# A nanobody against PqqA binding protein, replacement by replacement

Let us begin with the surface our nanobody covered on PqqA binding protein from Pseudomonadota. It was a patch of helices and flanking loops, with hydrophobic side chains lying among acidic ones and the target's amino terminus along one edge.

Here is the target: MGEPRRVAFDHSVPLSIAKYFRFQWEPAQNCHVLLYPEGMVKLPGSAGEIMKRVDGTKSLDSIVEALQSAFPEAPDLRADVVDFLEVAHGNGWIRPANAQ

And here is the starting nanobody: ELQLVESGGGLVQAGGSLTVSCAASGFDIFFITLGWSRQAPGKERELVAYIIFDEIIFYEDTVKGRFTISRDNAKNTLYLQMNSLKPEDTAMYYCARLRLNTGREVYWGQGTQVTVSG

This is the structural model for those sequences.
Amino acid sequence: MGEPRRVAFDHSVPLSIAKYFRFQWEPAQNCHVLLYPEGMVKLPGSAGEIMKRVDGTKSLDSIVEALQSAFPEAPDLRADVVDFLEVAHGNGWIRPANAQ
Amino acid sequence: ELQLVESGGGLVQAGGSLTVSCAASGFDIFFITLGWSRQAPGKERELVAYIIFDEIIFYEDTVKGRFTISRDNAKNTLYLQMNSLKPEDTAMYYCARLRLNTGREVYWGQGTQVTVSG
Repeated sequence: MGEPRRVAFDHSVPLSIAKYFRFQWEPAQNCHVLLYPEGMVKLPGSAGEIMKRVDGTKSLDSIVEALQSAFPEAPDLRADVVDFLEVAHGNGWIRPANAQ
Repeated sequence: ELQLVESGGGLVQAGGSLTVSCAASGFDIFFITLGWSRQAPGKERELVAYIIFDEIIFYEDTVKGRFTISRDNAKNTLYLQMNSLKPEDTAMYYCARLRLNTGREVYWGQGTQVTVSG
């Protein structure tokens, strides 16, 4: 059990939720979740906020811009967004448009 | 202006518990990768735990199952709850903002001393 697996991707291509999952708000958990046949992944707080913007139209760069605009008092978020989304990619939660 | 201030360190007997805190000021931690590192006398600084975006958590093998990282976004504070403490856990504990793809600490606090006796 080591560190989370990170898988890089082209930061300029649009990102979507992988088709295996259904992204939604879950009242029972009081957070967003990714539902799949065997269970769910909880996406509390900031994880839910970033994943809301993974809508098939925004690249990583565009997601950073959207977050910086929505949260203007946040510091420069790019590196933190890269870290999260590369782990999300390694977990198979997201799918970059050019993925084969 | 940007500060991380650790607190809650102290002397505790082996087998005991202690929670250290890291208060952030000058920035919102909501979207920030934060973690704890520690440095024992005569040893290299080592990563203990980190949390990415409230969901992705890592623990170094020697603390897994005993330590719990968490954060309270409303209080802008990171926590490390340490249970089943051992003399080997004696160290200065530092809170840091991390960039995992480069392995670098962007900035860190002055630390809080945890001393485990017995």

Every structure and every shift in binding was computed, and none was checked by experiment. At each step, a script altered the best design so far, and only improvements were carried forward. Throughout, replaced residues belong to the binder, and the partners named for them belong to the target.

## 1. Ile57→Thr and Phe58→Lys

In CDR2, Ile57 had no steady partner, while Phe58 rested on Gly2, Glu3 and Pro4. The pair was a predicted loss for binding. No reliable pose emerged, but lysine may have been a poor substitute for a flat ring.

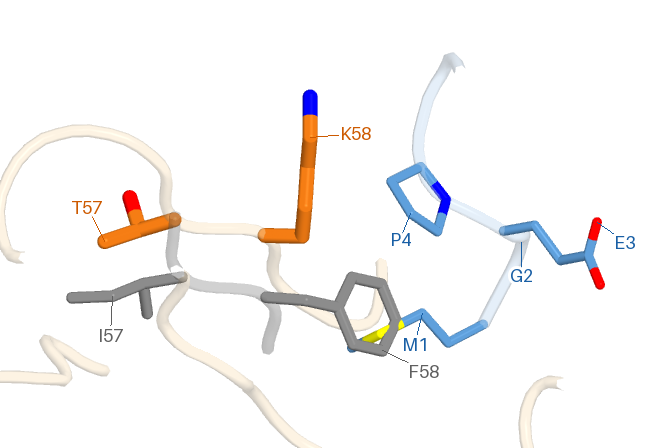
Ile57→Thr and Phe58→Lys near target Met1 through Pro4, with old side chains gray, new ones orange and target residues blue. The close-ups each come from a single predicted structure, whose polar contacts are dashed; a bond that most other predictions lack is treated as absent in the text.

## 2. Phe53→Pro and Glu55→Gly

Phe53, also in CDR2, packed against Ser46, Ala47, Ile50, Asp80, Val81 and Phe84, and its backbone hydrogen-bonded to the first two. Glu55 only grazed the target. Computed against the best design so far, the outcome was strongly negative. The pose was uncertain, though proline, which lacks a backbone amide hydrogen, might have disrupted both bonding and packing.

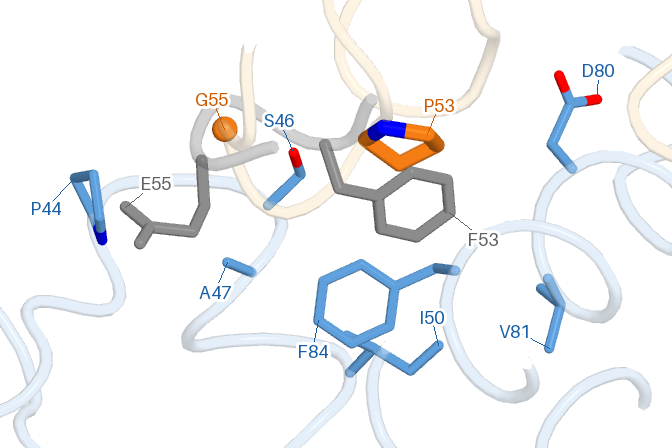
Phe53→Pro and Glu55→Gly, laid onto the earlier pose, near target Ser46, Ile50 and Phe84.

## 3. Asp28→Ile and Asp54→Val

Asp28 in CDR1 brushed Pro75, while Asp54 in CDR2 touched Pro44 and hydrogen-bonded to Ser46. As for these replacements, predicted binding suffered. Without a dependable structure, we can only suspect that branched valine suited the loop poorly.

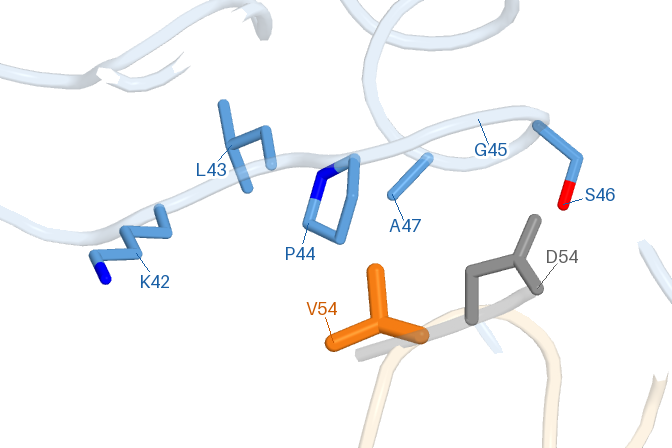
Asp54→Val beside target Pro44 and Ser46.

## 4. Thr33→Lys

Thr33 in CDR1 hydrogen-bonded to Asp80 through both backbone and side chain. In this binder, lysine sharply reduced predicted binding and left the pose unresolved. A positive charge near an aspartate sounds attractive, but there was probably too little room for so long a side chain.

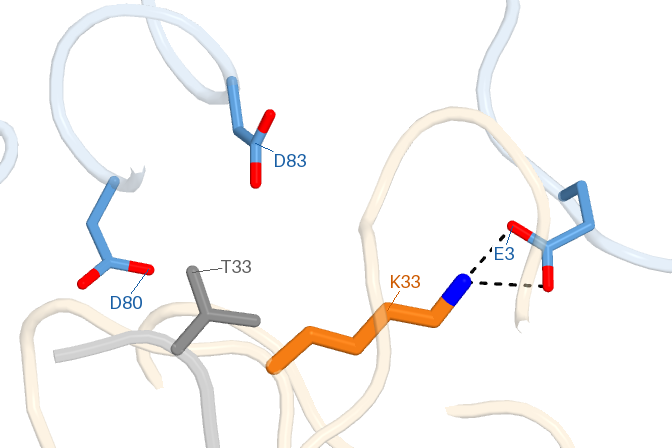
Thr33→Lys with target Glu3, Asp80 and Asp83.

## 5. Phe31→Tyr and Phe58→Asp

Phe31 in CDR1 sat among Ser46, Glu49, Leu67, Phe71 and Leu77, and Phe58 covered the target's amino terminus. Together, the replacements were a large predicted loss. No trustworthy contacts emerged, but a hydroxyl among hydrophobic groups, or an acid near Glu3, could have been costly.

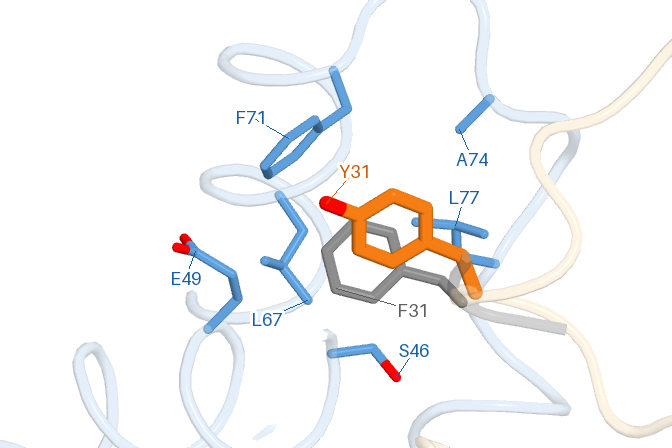
Phe31→Tyr, overlaid on the earlier pose, among target Leu67, Phe71 and Leu77.

## 6. Phe53→Asn and Phe58→Met

Phe53 reached Ile50 and Phe84 on the helices, while Phe58 lay against Gly2 through Pro4. Against the best design so far, the computed result was heavily negative. The placement was unclear, although small, polar asparagine seemed ill suited to those hydrophobic partners.

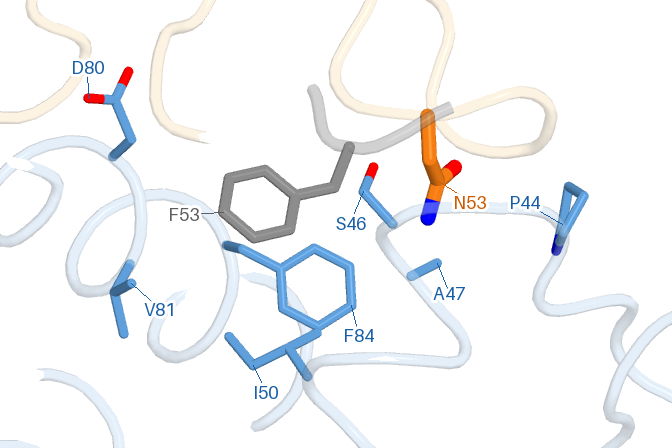
Phe53→Asn, placed on the earlier pose, near target Ile50, Val81 and Phe84.

## 7. Phe58→Lys and Asn101→Phe

Phe58 touched the target's amino terminus, and Asn101 in CDR3 made a backbone hydrogen bond to Asp83. With this pair, modelled binding suffered badly, and no convincing pose appeared. The drop exceeded that of step 1, which shared the lysine, hinting that the new phenylalanine added a cost.

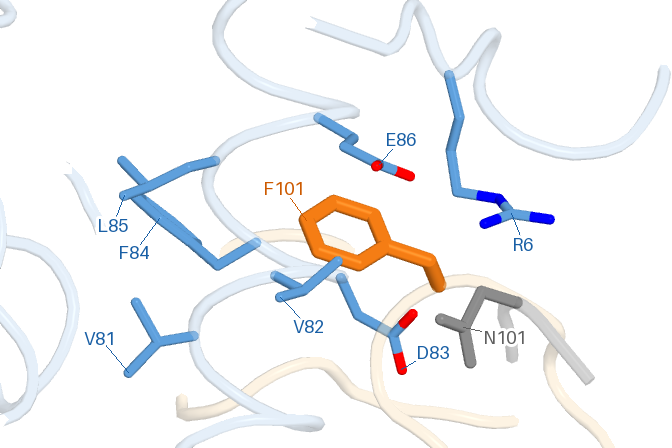
Asn101→Phe, superimposed on the earlier pose, near target Arg6, Asp83 and Glu86.

## 8. Phe30→Tyr and Phe31→Met

Phe30 in CDR1 lay across Gly45, Ser46, Glu49 and Phe71, and its neighbor Phe31 reached Leu67 and Leu77. In this nanobody, the replacements reduced predicted binding. Their contacts could not be assigned, but two plain rings may have fitted this surface more closely.

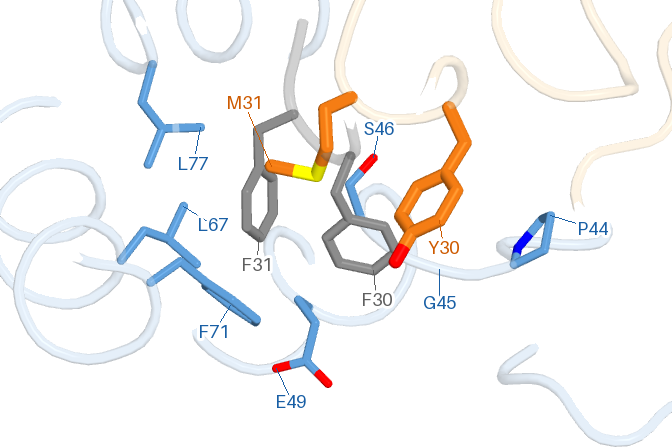
Phe30→Tyr and Phe31→Met against target Ser46, Glu49, Phe71 and Leu77.

## 9. Phe30→Ile and Tyr50→Phe

Besides its packing, Phe30 made a backbone hydrogen bond to Ser46, while Tyr50 in CDR2 leaned on Glu3. The combination was a major computed loss, with no secure pose. Removing either the ring at 30 or the hydroxyl at 50 could have been responsible.

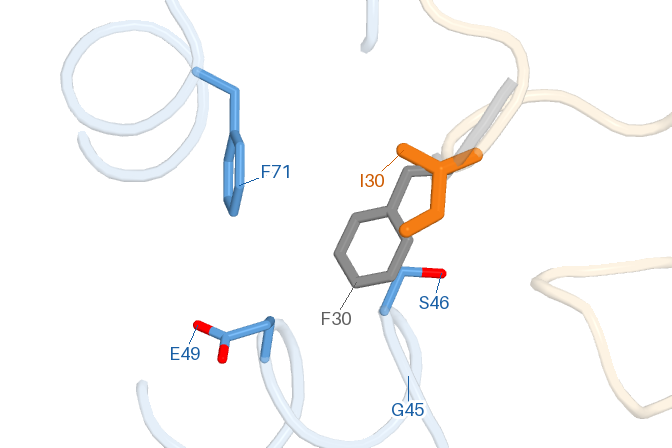
Phe30→Ile beside target Gly45, Ser46, Glu49 and Phe71.

## 10. Phe58→Arg and Arg97→Trp

Phe58 met Gly2 through Pro4. Arg97 in CDR3 formed a salt bridge with Asp80 and hydrogen-bonded to the backbone of Asp76. Compared with the best design so far, the prediction was strongly negative. The geometry remained doubtful, but neutral tryptophan cannot form a salt bridge, which plausibly contributed.

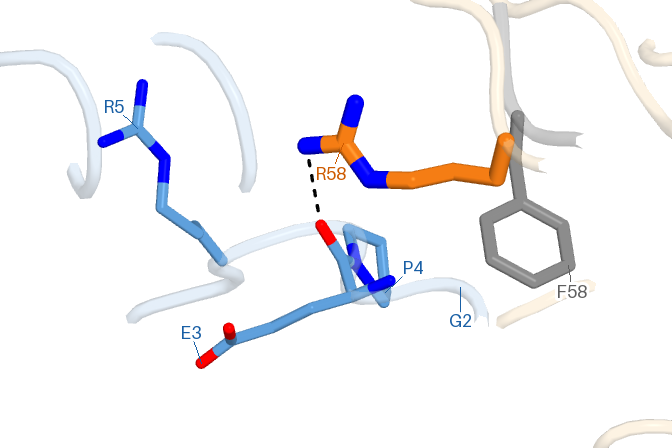
Phe58→Arg alongside target Gly2 through Arg5.

## 11. Phe31→Tyr and Arg97→Tyr

Phe31 nestled against Leu67, Phe71 and Leu77, and Arg97 paired with Asp80. When it came to these two tyrosines, predicted binding suffered greatly. No firm pose told us why, though burying a hydroxyl and removing a charge pair were both candidates.

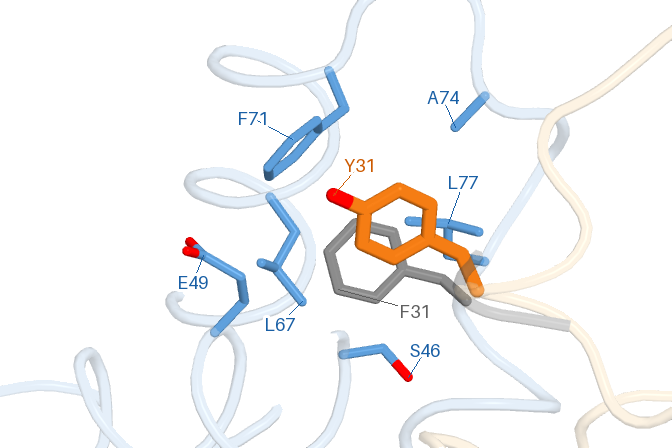
Phe31→Tyr, laid onto the earlier pose, near target Glu49, Phe71 and Leu77.

## 12. Ile52→Trp and Phe53→Met

Ile52 in CDR2 touched Phe84, as did Phe53, which also reached Ile50 and Val81. In this binder, the pair greatly reduced computed binding. The arrangement was uncertain, but bulky tryptophan may have crowded the helix carrying Phe84.

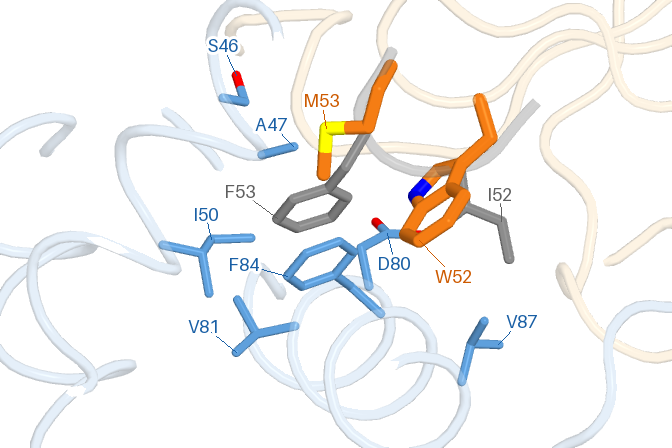
Ile52→Trp and Phe53→Met facing target Ile50, Phe84 and Val87.

## 13. Tyr50→Val and Asn101→Val

Tyr50 contacted Glu3, and the backbone of Asn101 bonded to Asp83. The two valines were a steep predicted loss and gave no reliable structure. Perhaps short, nonpolar side chains had little to offer these charged surroundings.

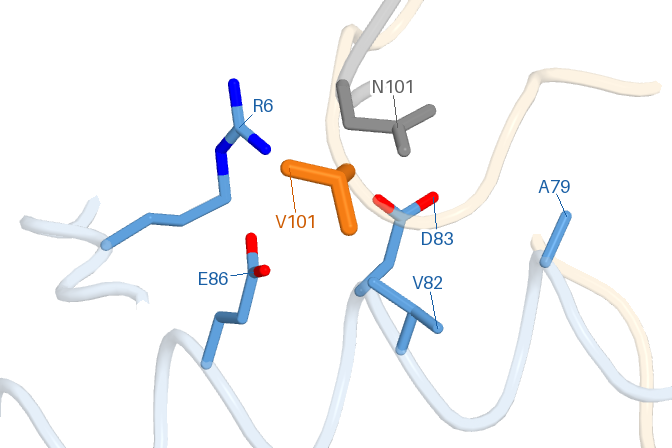
Asn101→Val, overlaid on the earlier pose, near target Arg6 and Asp83.

## 14. Phe31→Glu and Asp54→Phe

Phe31 touched both Glu49 and the hydrophobic cluster around Phe71, while Asp54 met Pro44 and Ser46. Computed against the best design so far, this variant came out far worse. Its pose was unsettled, but placing an acid among leucines and near Glu49 was probably unfavorable.

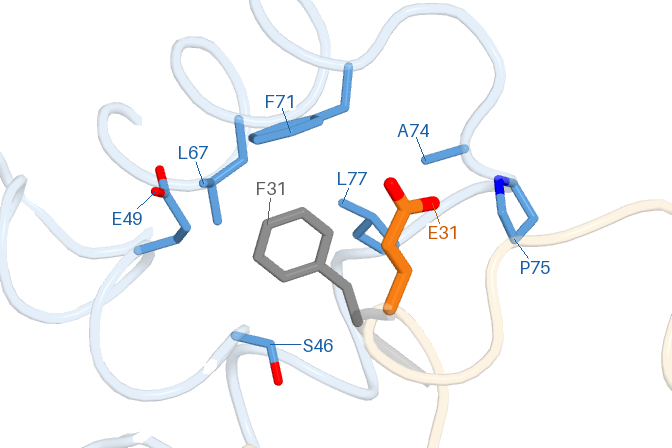
Phe31→Glu, placed on the earlier pose, among target Glu49, Leu67, Phe71 and Leu77.

## 15. Thr33→Ser and Asp54→Gly

Thr33 hydrogen-bonded to Asp80, and Asp54 to Ser46. As for these smaller residues, predicted binding suffered, so the starting design remained our reference. We had no dependable contacts to inspect, though serine and glycine might have loosened their loops.

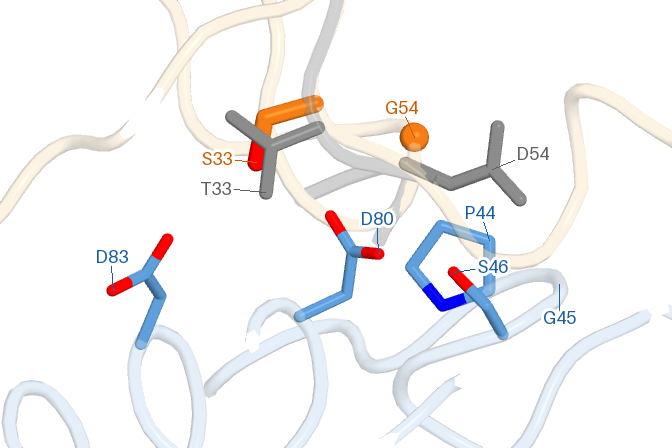
Thr33→Ser and Asp54→Gly with target Pro44, Ser46, Asp80 and Asp83.

## 16. Asp28→Ser and Ile32→Leu

In CDR1, Asp28 skimmed Pro75 and Ile32 packed against it. In this binder, the replacements boosted predicted binding, and both were kept.

Ser28 lightly touched Glu73 and Pro75, while Leu32 reached Asp80 as well as Pro75. The binder's Thr33 and Ile52 gained contacts with Asp83, and Asp54 added a backbone hydrogen bond to Ser46, although Phe53 let go of Ala47. Leucine's different branching may have seated the loop better, or shedding a negative charge may have helped against this acidic surface.

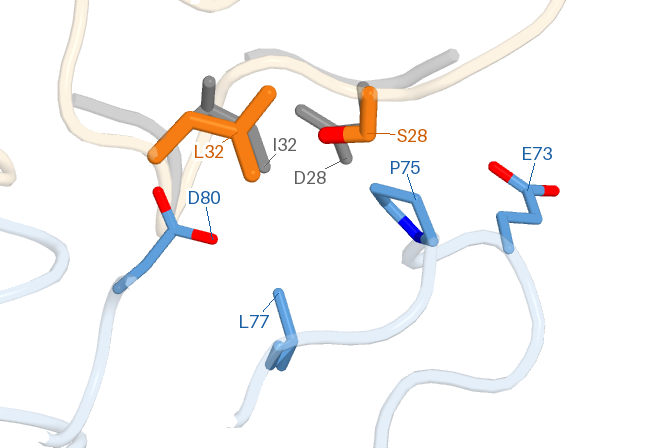
Asp28→Ser and Ile32→Leu near target Glu73, Pro75, Leu77 and Asp80.

## 17. Phe53→Met and Arg99→Tyr

Phe53 now touched Ser46, Ile50, Asp80, Val81 and Phe84, and Arg99 in CDR3 rested on Ala79. The pair was a predicted gain for binding and was carried forward.

Met53 gave up Val81 but packed against Ala47 and made backbone hydrogen bonds to Ser46 and Ala47. Tyr99 stayed on Ala79. Among other shifts, the binder's Phe31 reached Ile50, while its Tyr50 lost a hydrogen bond to Glu3. Flexible methionine may have settled well between the helices, though neither replacement was tested alone. Its acceptance here pointed to tryptophan as the likelier problem in step 12.

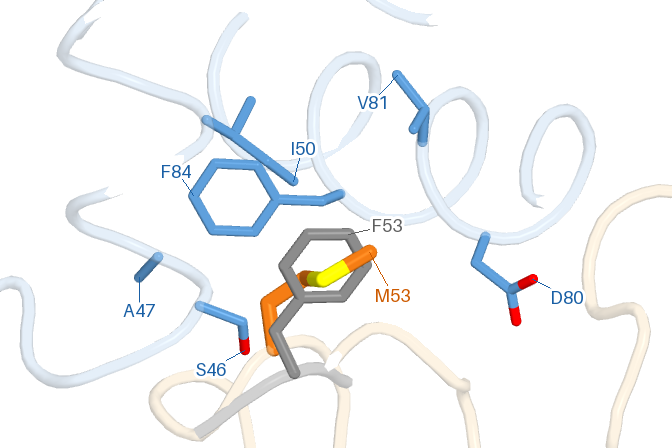
Phe53→Met among target Ser46, Ala47, Ile50 and Phe84.

## 18. Asp54→His

Asp54 still packed against Pro44 and hydrogen-bonded to the backbone and side chain of Ser46. Computed against the best design so far, the outcome was positive, and histidine stayed.

His54 kept Pro44 but lost the bonds to Ser46. Met53 also lost its backbone bonds, and Phe58 left Pro4. In exchange, the binder's Tyr50 hydrogen-bonded to Glu3 again, and Leu100 and Asn101 engaged Arg6. The local contacts did not explain the gain, which may have come from those distant changes or from removing another negative charge.

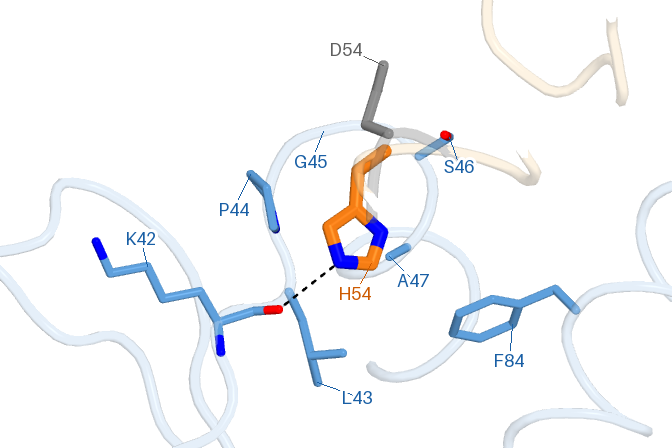
Asp54→His beside target Pro44, Ser46 and Ala47.

## What this target wants from a binder

The best design overall combined Asp28→Ser, Ile32→Leu, Phe53→Met, Asp54→His and Arg99→Tyr. It was predicted to bind far better than the start, with a confidently modelled interface.

Here is its sequence: ELQLVESGGGLVQAGGSLTVSCAASGFSIFFLTLGWSRQAPGKERELVAYIIMHEIIFYEDTVKGRFTISRDNAKNTLYLQMNSLKPEDTAMYYCARLYLNTGREVYWGQGTQVTVSG

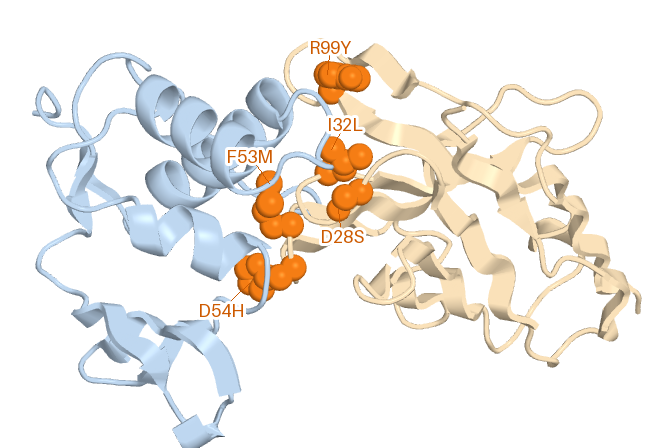
The whole final complex, with the target pale blue, the binder pale orange and side chains that differ from the start as orange spheres.

So what should we take away? For packing, the predictions favored phenylalanines at binder positions 30 and 31 against the target's Phe71 region, and isoleucine at 52 with hydrophobic methionine at 53 against Phe84. Around the target's Asp80 and Asp83, they favored leucine at 32, compact threonine at 33 and a salt-bridging arginine at 97. Along the target's amino terminus, they preferred tyrosine at 50, phenylalanine at 58 and polar asparagine at 101. Serine at 28 and histidine at 54 left the binder less acidic, and tyrosine at 99 covered Ala79.

The predictions argued against lysine at 33 and, less directly because the replacements came in pairs, against polar groups at 31, extra bulk at 52, proline or asparagine at 53, and giving up the ring at 58 or the charge at 97.